Side-chain changes in a minibinder designed against a Rhodococcus hoagii XRE family regulator

The starting design was a 91-residue helical minibinder, modelled with its third and fourth helices lying against an XRE family transcriptional regulator from Rhodococcus hoagii. All structures were computed, and every effect on binding described here reflects a calculated assessment of the interface rather than an experiment.

Target sequence: MAYAIRLRRDELEHHMAAAGMTQQKDLAAAMHMSEPAISRALNHGRFGEGFIAGLLGAFPSLAFEDFFEIVAEERRYTVRQAAQRLGAPEAWYTEQLIAGVLPGRMIRSQWWLTERDIAACVDRLANSSRS

Starting binder sequence: MNIAEKLIEFLEEVKKEAKEKLDKGEENQIQVLVVIDKLIDFLKEKGDKLDLVELHKFTQGIAEENEDDDWVLYLLDQLEQEIPKVVKESQ

This is the structural model for those sequences.
């Protein structure tokens, strides 16, 4: 079992707002990182040592634990895998993700789903089929 | 406005920002501008017959052609994040 570092996005956004950083490009400037690198970290949880160090450097009065948490690495599924598990058409699932109806995240032009995302889909299917 | 028109409006704003960066000498915006034009052309061609799955496949093709270009991939990510907002506005 591996562990991962997860960004506390709501906490970061709170501290950005307190510092007058209303956009991701403001954070990119403060951290001396590119906008694409910031976007990958905030929207997809893909970041490395440079992002961690840059964030702590931009907010020197805050600690690692203010921005990050250690979690057990979460298994991720493709749309095909999730659709197969649910007995649903892959194309239907993809359409729901694109439209924002179902939770998921796009990384490098591919959708990734967690167990939590799949559970949310199950809940919606149960509700919509009986309404 | 239909979904295609709203996405074109969004892309025109992104295009303006990319042109400003290019004017400051950021040459990594050249390919971004090329891709923006491809996306706008695609959206104009589809118009009110836009299929979101087809759009997704089109953007995947661009991403594969530009897999080492962080700025193009960032553009595509911005578009993918805008789609659910536009869809919600259309309801």
């Amino acid at each position: 079992m591996a562990y991962a570092i997860r960004l506390r996005r709501d906490e970061l956004e709170h501290h950005m707002a307190a510092a007058g950083m209303t956009q991701q490009k403001d954070l990119a400037a403060a951290m001396h990182m590119s906008e694409p690198a910031i976007s990958r970290a905030l929207n997809h949880g893909r970041f490395g040592e440079g992002f961690i160090a840059g964030l702590l450097g931009a907010f020197p009065s805050l600690a690692f634990e203010d921005f990050f948490e250690i979690v057990a690495e979460e298994r991720r599924y493709t749309v095909r895998q999730a659709a197969q598990r649910l007995g649903a058409p892959e194309a239907w699932y993809t359409e729901q993700l694109i439209a924002g109806v179902l939770p998921g995240r796009m990384i490098r032009s591919q959708w990734w789903l967690t167990e939590r995302d799949i559970a949310a889909c199950v809940d919606r299917l149960a509700n919509s089929s009986r309404s | 406005m239909n979904i295609a028109e709203k996405l074109i409006e969004f892309l025109e704003e992104v295009k303006k920002e990319a042109k400003e960066k290019l004017d400051k000498g950021e040459e990594n915006q050249i390919q971004v501008l090329v891709v923006i034009d491809k996306l706008i052309d695609f959206l104009k061609e589809k118009g009110d017959k836009l299929d979101l799955v087809e759009l997704h496949k089109f953007t995947q093709g661009i991403a594969e052609e530009n897999e080492d270009d962080d700025w193009v991939l960032y553009l595509l990510d911005q578009l993918e994040q805008e789609i659910p907002k536009v869809v919600k506005e259309s309801q």

The binder spanned two regions of the target. In one, its fourth helix presented Asp70, Trp71, Tyr74 and Asp77 to a largely polar helical surface formed by the target's Glu35, Pro36, Ser39, Arg40 and His44, with binder Lys21 reaching in from the first helix. In the other, binder Leu52, Val53, His56, Glu80, Ile83 and Val87 lay against the target's Glu95, Ile98, Ala99 and Met106, while binder Gln60 hydrogen-bonded to the backbone of target Ser109. Each variant was made from, and compared with, the best design so far, termed the reference.

Changing Asp77 to Asn, in the fourth helix, was disfavored by the calculation. The aspartate had hydrogen-bonded to the target's Ser39 and His44, whereas the variant could not be placed reliably on the target. Asparagine has the same reach but replaces an acceptor oxygen with a donor group, which may have upset the geometry of those bonds.

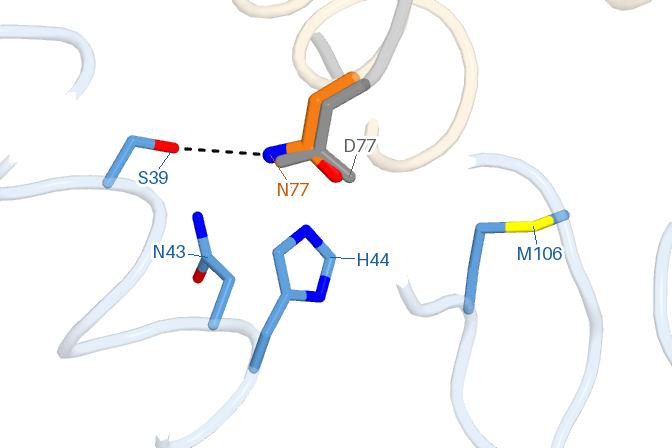
Binder Asp77 to Asn near target Ser39, Asn43, His44 and Met106, with the old side chain gray, the new one orange and target residues blue. Here and below, any dashes link polar atoms that lie close in one sampled model; a bond that most other predictions lack is treated as absent in the text.

Asp70 to Leu and Gln81 to Asn, both in the fourth helix, were together strongly disfavored. Asp70 had rested on target Pro36 and formed a salt bridge with target Arg40, while Gln81 only grazed target Asn43. No dependable binding arrangement emerged. Leucine cannot pair with arginine's charge, making the lost salt bridge the likelier cause, although the two changes were not separated.

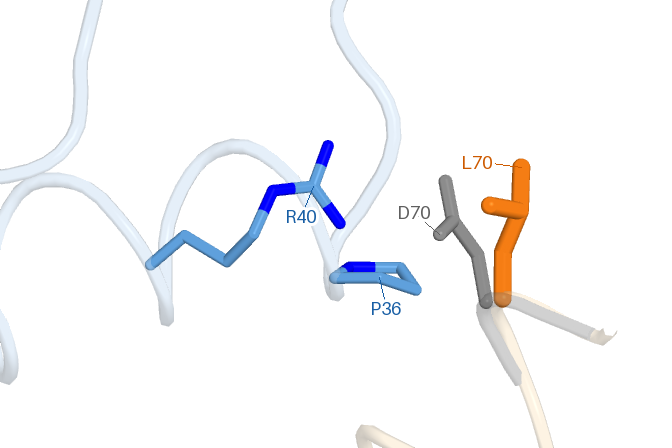
Binder Asp70 to Leu beside target Pro36 and Arg40, with the variant overlaid on the earlier design's pose.

The calculation was essentially indifferent to Val53 to Ile. Both branched side chains packed from the third helix against target Glu95, and the extra methyl group found no new partner.

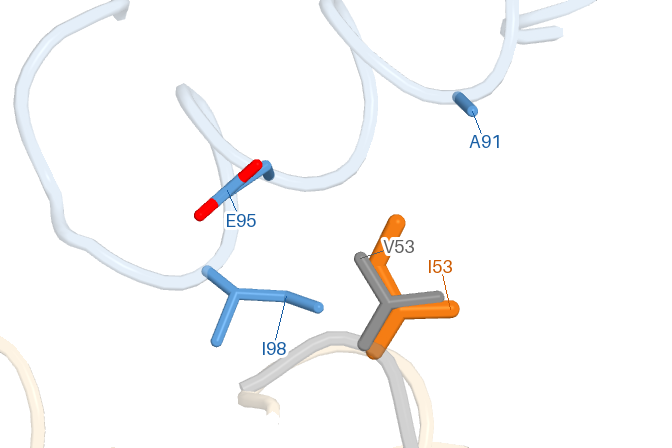
Binder Val53 to Ile with target Ala91, Glu95 and Ile98.

Ile83 to Trp, in the fourth helix, was likewise neutral. Tryptophan kept the packing on target Ile98 and added a hydrogen bond to that residue's backbone. The site evidently had room for a large ring, but the contacts do not explain why the added bond brought no gain.

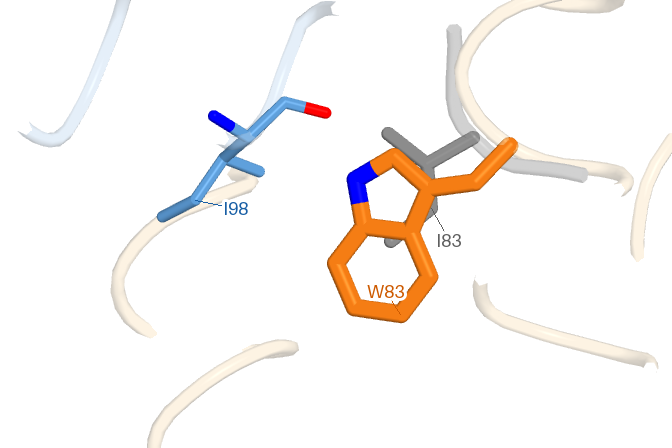
Binder Ile83 to Trp against target Ile98.

Lys21 to Arg was neither favored nor disfavored. Either residue formed a salt bridge from the first helix to target Glu35, suggesting that the two positive groups served equally well.

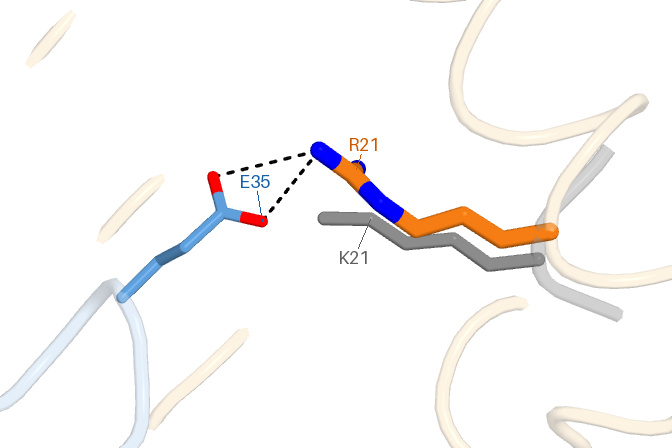
Binder Lys21 to Arg opposite target Glu35.

The calculation favored Glu80 to Tyr, which became the reference. Both residues packed from the fourth helix on target Met106, but an aromatic ring probably suited that nonpolar side chain better than a carboxylate did. Contacts also appeared elsewhere: binder Leu52 reached target Ala99, binder His56 met target Thr94, and binder Glu67 made a backbone hydrogen bond with target Arg108.

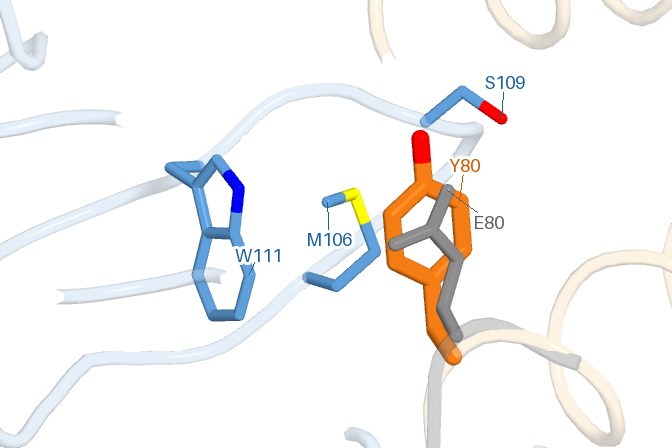
Binder Glu80 to Tyr with target Met106, Ser109 and Trp111.

A variant combining Leu52 to Thr, Val53 to Trp and Leu73 to Tyr was heavily disfavored. In the third helix, Leu52 had covered the target's Ile98 and Ala99, and Val53 its Thr94 and Glu95. Leu73, in the fourth, had only brushed target Arg108. The variant's position on the target was uncertain. Threonine may have removed nonpolar cover and tryptophan may have crowded the target helix, but no single change could be blamed.

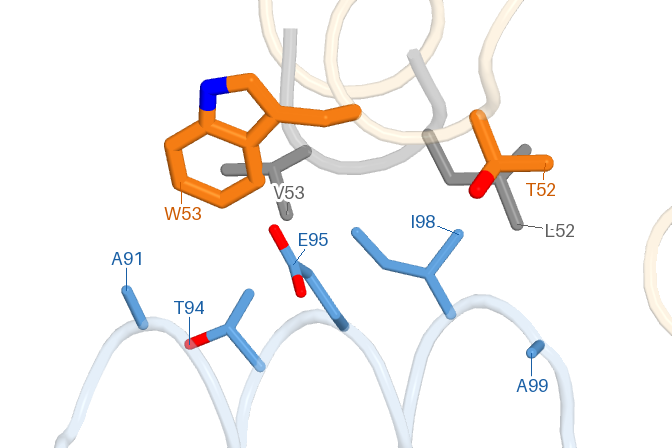
Binder Val53 to Trp and Leu52 to Thr near target Ala91, Thr94, Glu95, Ile98 and Ala99.

Val53 to Gly, His56 to Ile and Tyr80 to Val were disfavored as a set. The original residues had between them packed on the target's Thr94, Glu95, Ile98 and Met106, and without them the model found no convincing fit. Losing two rings and a branched side chain plausibly left this surface poorly covered, and glycine also tends to weaken helices.

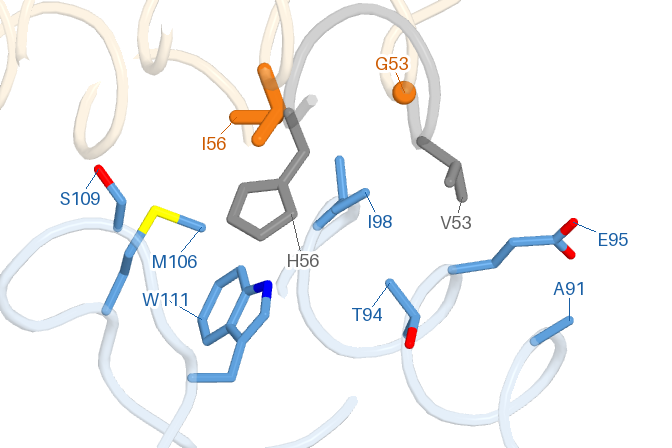
Binder His56 to Ile and Val53 to Gly amid target Ala91, Thr94, Glu95, Ile98, Met106, Ser109 and Trp111.

Leu73 to Asp with Asp77 to Gln was favored by the calculation, and both changes were carried forward. Asp73 packed on target Arg108, which leucine had scarcely reached, placing a negative charge near it without a defined salt bridge. Asp77 had by then retained only its hydrogen bond to target His44, whereas Gln77 bonded to both Ser39 and His44 of the target and packed on the latter. Binder Tyr80 also gained contact with target Ile98. Position 77 thus did not strictly need a charge, and glutamine's extra length may have allowed a geometry unavailable to asparagine. The share of each change remained unresolved.

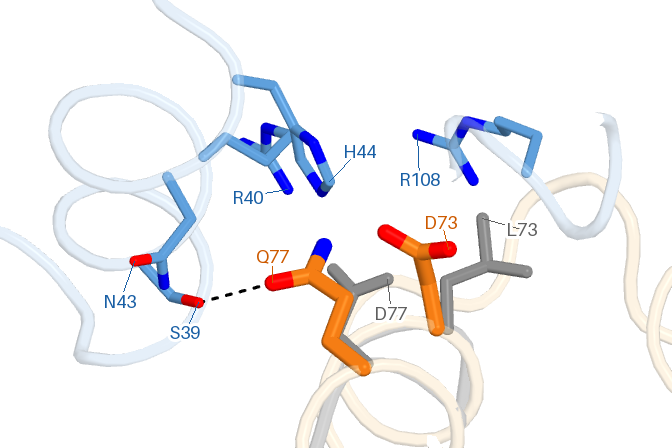
Binder Asp77 to Gln and Leu73 to Asp with target Ser39, Arg40, Asn43, His44 and Arg108.

Ala63 to Glu, in the third helix, was also favored and joined the reference. Alanine had fallen just short of the target loop bearing Arg108 and Ser109. Glutamate packed on both and formed a salt bridge with the arginine, so its length and charge probably both contributed.

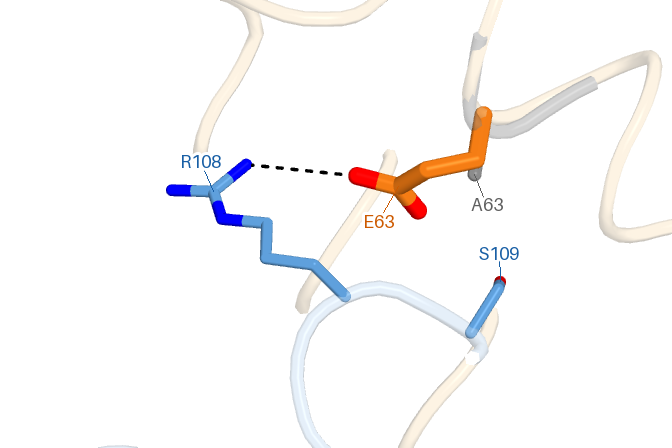
Binder Ala63 to Glu beside target Arg108 and Ser109.

The calculation strongly disfavored the combination of Val53 to Asn, Tyr74 to Val and Gln81 to His. Tyr74 had lain across the target's Glu35, Pro36 and Ser39 and hydrogen-bonded to Glu35. Val53 had packed on target Glu95, and Gln81 had bonded to target Asn43. No well-defined complex was predicted. Valine offers neither tyrosine's broad face nor its hydroxyl, a plausible cause, though the other changes may have added to the loss.

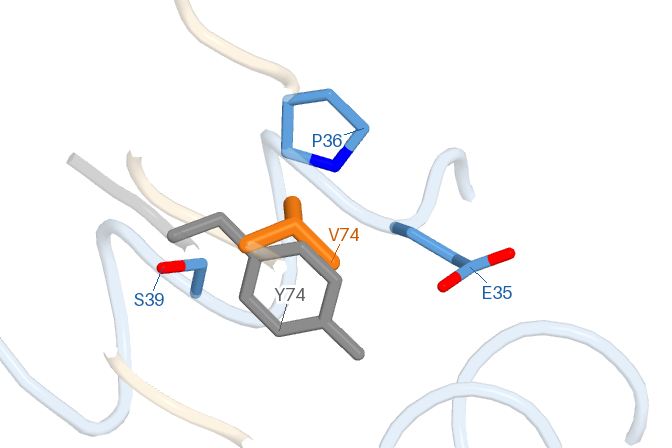
Binder Tyr74 to Val at target Glu35, Pro36 and Ser39.

Glu63 to Lys with Tyr74 to Gln was also disfavored by a wide margin. This variant, too, had no reliable placement. Lysine put a positive charge where glutamate had paired with target Arg108, and glutamine removed the ring that had covered target Pro36. Either could have been responsible.

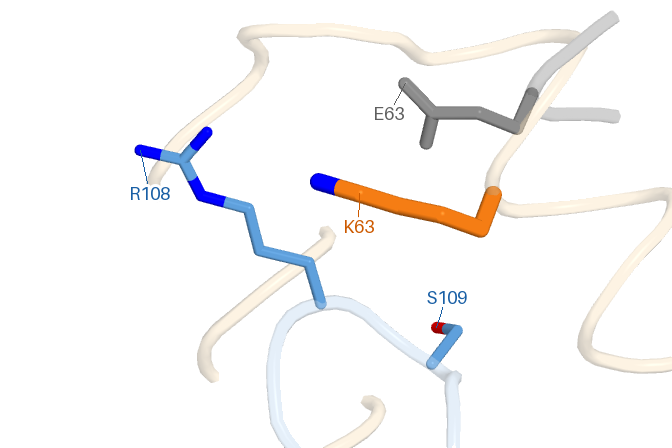
Binder Glu63 to Lys near target Arg108 and Ser109.

Gln31 to Asn made no appreciable difference to the calculation. Neither residue, in the second helix, made lasting contact with the target. A hydrogen bond appeared between binder Glu63 and target Ser109, but the reference stood.

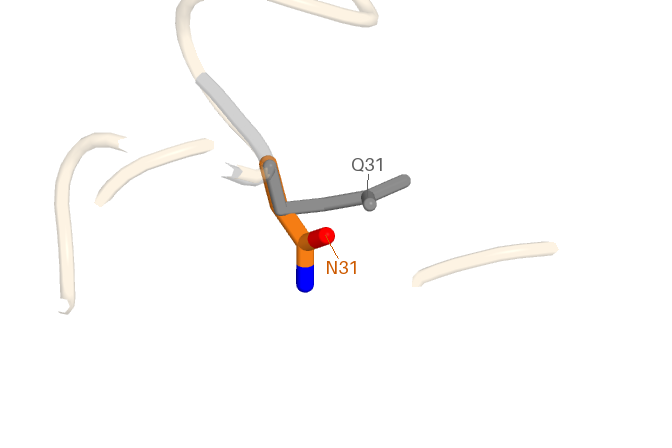
Binder Gln31 to Asn, with no target residue close enough to be drawn.

Val53 to Ile, Glu67 to Pro and Val87 to Ile were jointly favored, and all three entered the reference. Ile53 extended its packing from target Glu95 to target Ala91 and Thr94. In the loop before the fourth helix, Glu67 had no longer held a stable contact, whereas Pro67 made a backbone hydrogen bond with target Arg108, perhaps because proline stiffened the loop. Ile87 stayed on target Ala99, as valine had. The gain came despite binder Asp51 approaching the similarly charged target Glu95. Since Ile53 alone had been neutral in an earlier background, the benefit may have come from the other changes or from the combination.

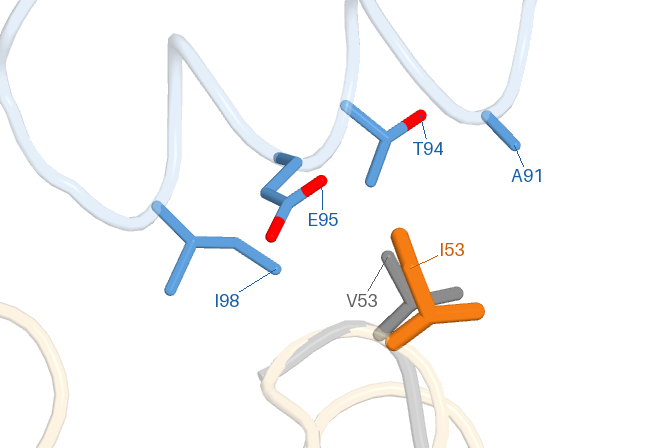
Binder Val53 to Ile along target Ala91, Thr94, Glu95 and Ile98.

Together, Leu52 to Ile, Ile53 to Ala and Pro84 to Gln were sharply disfavored. Ile52 kept contact with target Ile98 but not Glu95, and Ala53 gave up the target's Ala91, Thr94 and Glu95, only skimming Ile98. In the fourth helix, Pro84 had packed on target Ala99 and Gly100. Gln84 retained only the latter but hydrogen-bonded to the backbone of target Leu97 and Ile98. Binder His56 lost its contact with target Thr94 and its bond to the target's Ser109 backbone. Neither the new hydrogen bonds nor relief of the Asp51 charge opposition appeared to offset the lost packing.

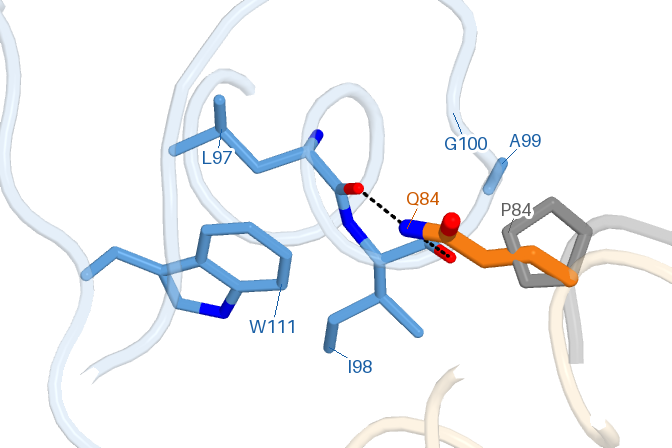
Binder Pro84 to Gln with target Leu97, Ile98, Ala99, Gly100 and Trp111.

The calculation weighed heavily against Glu63 to Met, Asp70 to Ala and Asp73 to Asn in combination. Met63 still packed on the target's Arg108 and Ser109, but without glutamate's salt bridge and hydrogen bond. Ala70 lost the salt bridges to target Arg40 and Arg108, and Asn73 made only glancing contact with Arg108. Binder His56 again lost its bond to target Ser109. The result suggested that these arginines needed acidic partners, although it did not show which acid mattered most.

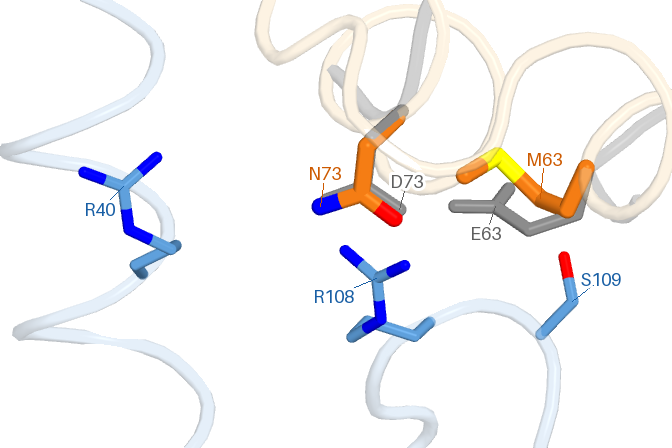
Binder Glu63 to Met and Asp73 to Asn facing target Arg40, Arg108 and Ser109.

Asp69 to Asn with Gln78 to Lys left the calculation about level. Loop position 69 only grazed target Arg108 with either residue, and position 78, in the fourth helix, held no consistent contact. Binder Gln77 gained packing on target Asn43 without evident benefit. Charge seemed to matter little at these peripheral sites.

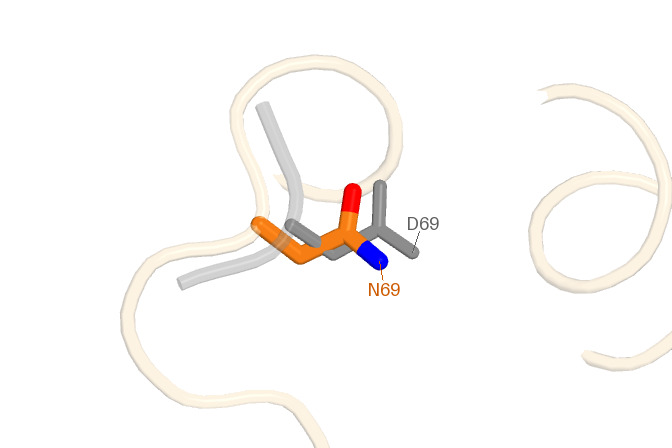
Binder Asp69 to Asn, with no target residue within drawing range.

For Ile87 to Leu, the calculation showed no clear preference. Both isomers packed on target Ala99, which apparently accepted either nonpolar shape.

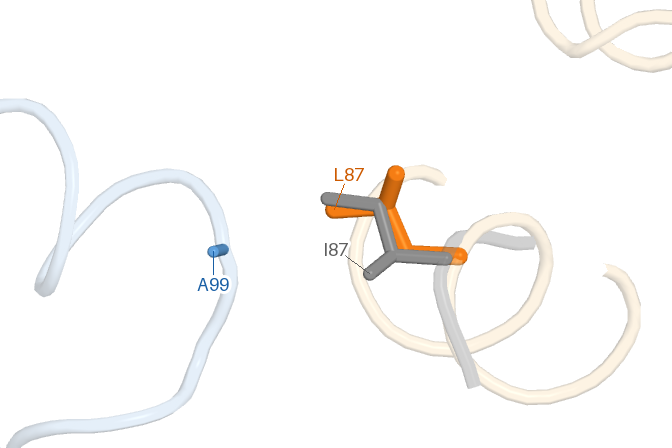
Binder Ile87 to Leu against target Ala99.

His56 to Ser with Pro84 to Ile was strongly disfavored. His56 had packed on the target's Thr94, Ile98 and Trp111 and hydrogen-bonded to Trp111 and the Ser109 backbone, while Pro84 had sat on target Ala99 and Gly100. The variant's binding mode could not be established. Serine was probably too short to replace histidine's ring, though the loss of proline may also have contributed.

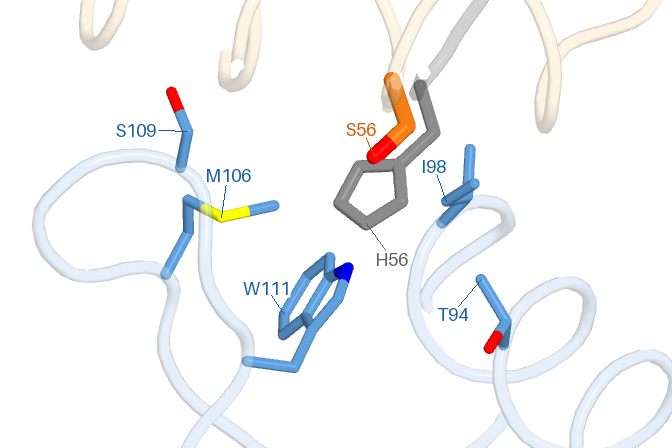
Binder His56 to Ser among target Thr94, Ile98, Met106, Ser109 and Trp111.

The best design overall carried Val53 to Ile, Ala63 to Glu, Glu67 to Pro, Leu73 to Asp, Asp77 to Gln, Glu80 to Tyr and Val87 to Ile. The calculation favored it greatly over the starting design and modelled its interface with confidence, although Gln77 was no longer among its steady contacts.

Final binder sequence: MNIAEKLIEFLEEVKKEAKEKLDKGEENQIQVLVVIDKLIDFLKEKGDKLDLIELHKFTQGIEEENPDDDWVDYLLQQLYQEIPKVIKESQ

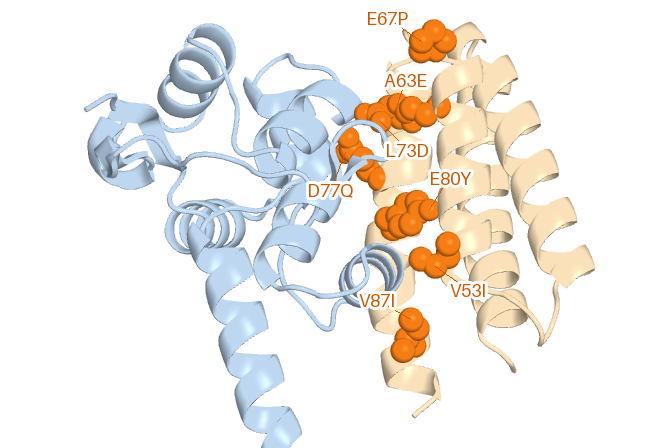
The whole final complex, with the target pale blue, the binder pale orange and side chains that differ from the start as orange spheres.

The predictions favored acidic binder residues at positions 63, 70 and 73, facing the target's Arg40 and Arg108, with Pro67 supplying a backbone hydrogen bond nearby. Over the target's Thr94, Ile98, Ala99, Met106 and Trp111, they favored close coverage by Leu52, a branched nonpolar residue at 53, rings at 56 and 80, and Pro84. The best design also kept Trp71 and Tyr74 on target Pro36, and Lys21, for which arginine could substitute, opposite target Glu35. Positions 83 and 87 tolerated other nonpolar residues, and peripheral changes had little effect. The predictions argued against asparagine at 77, stripping or reversing the charges that met the arginines, and shrinking the side chains at 53, 56 or 74. Only Glu63 and Tyr80 were favored as single changes, so most of the other preferences were inferred from groups of changes.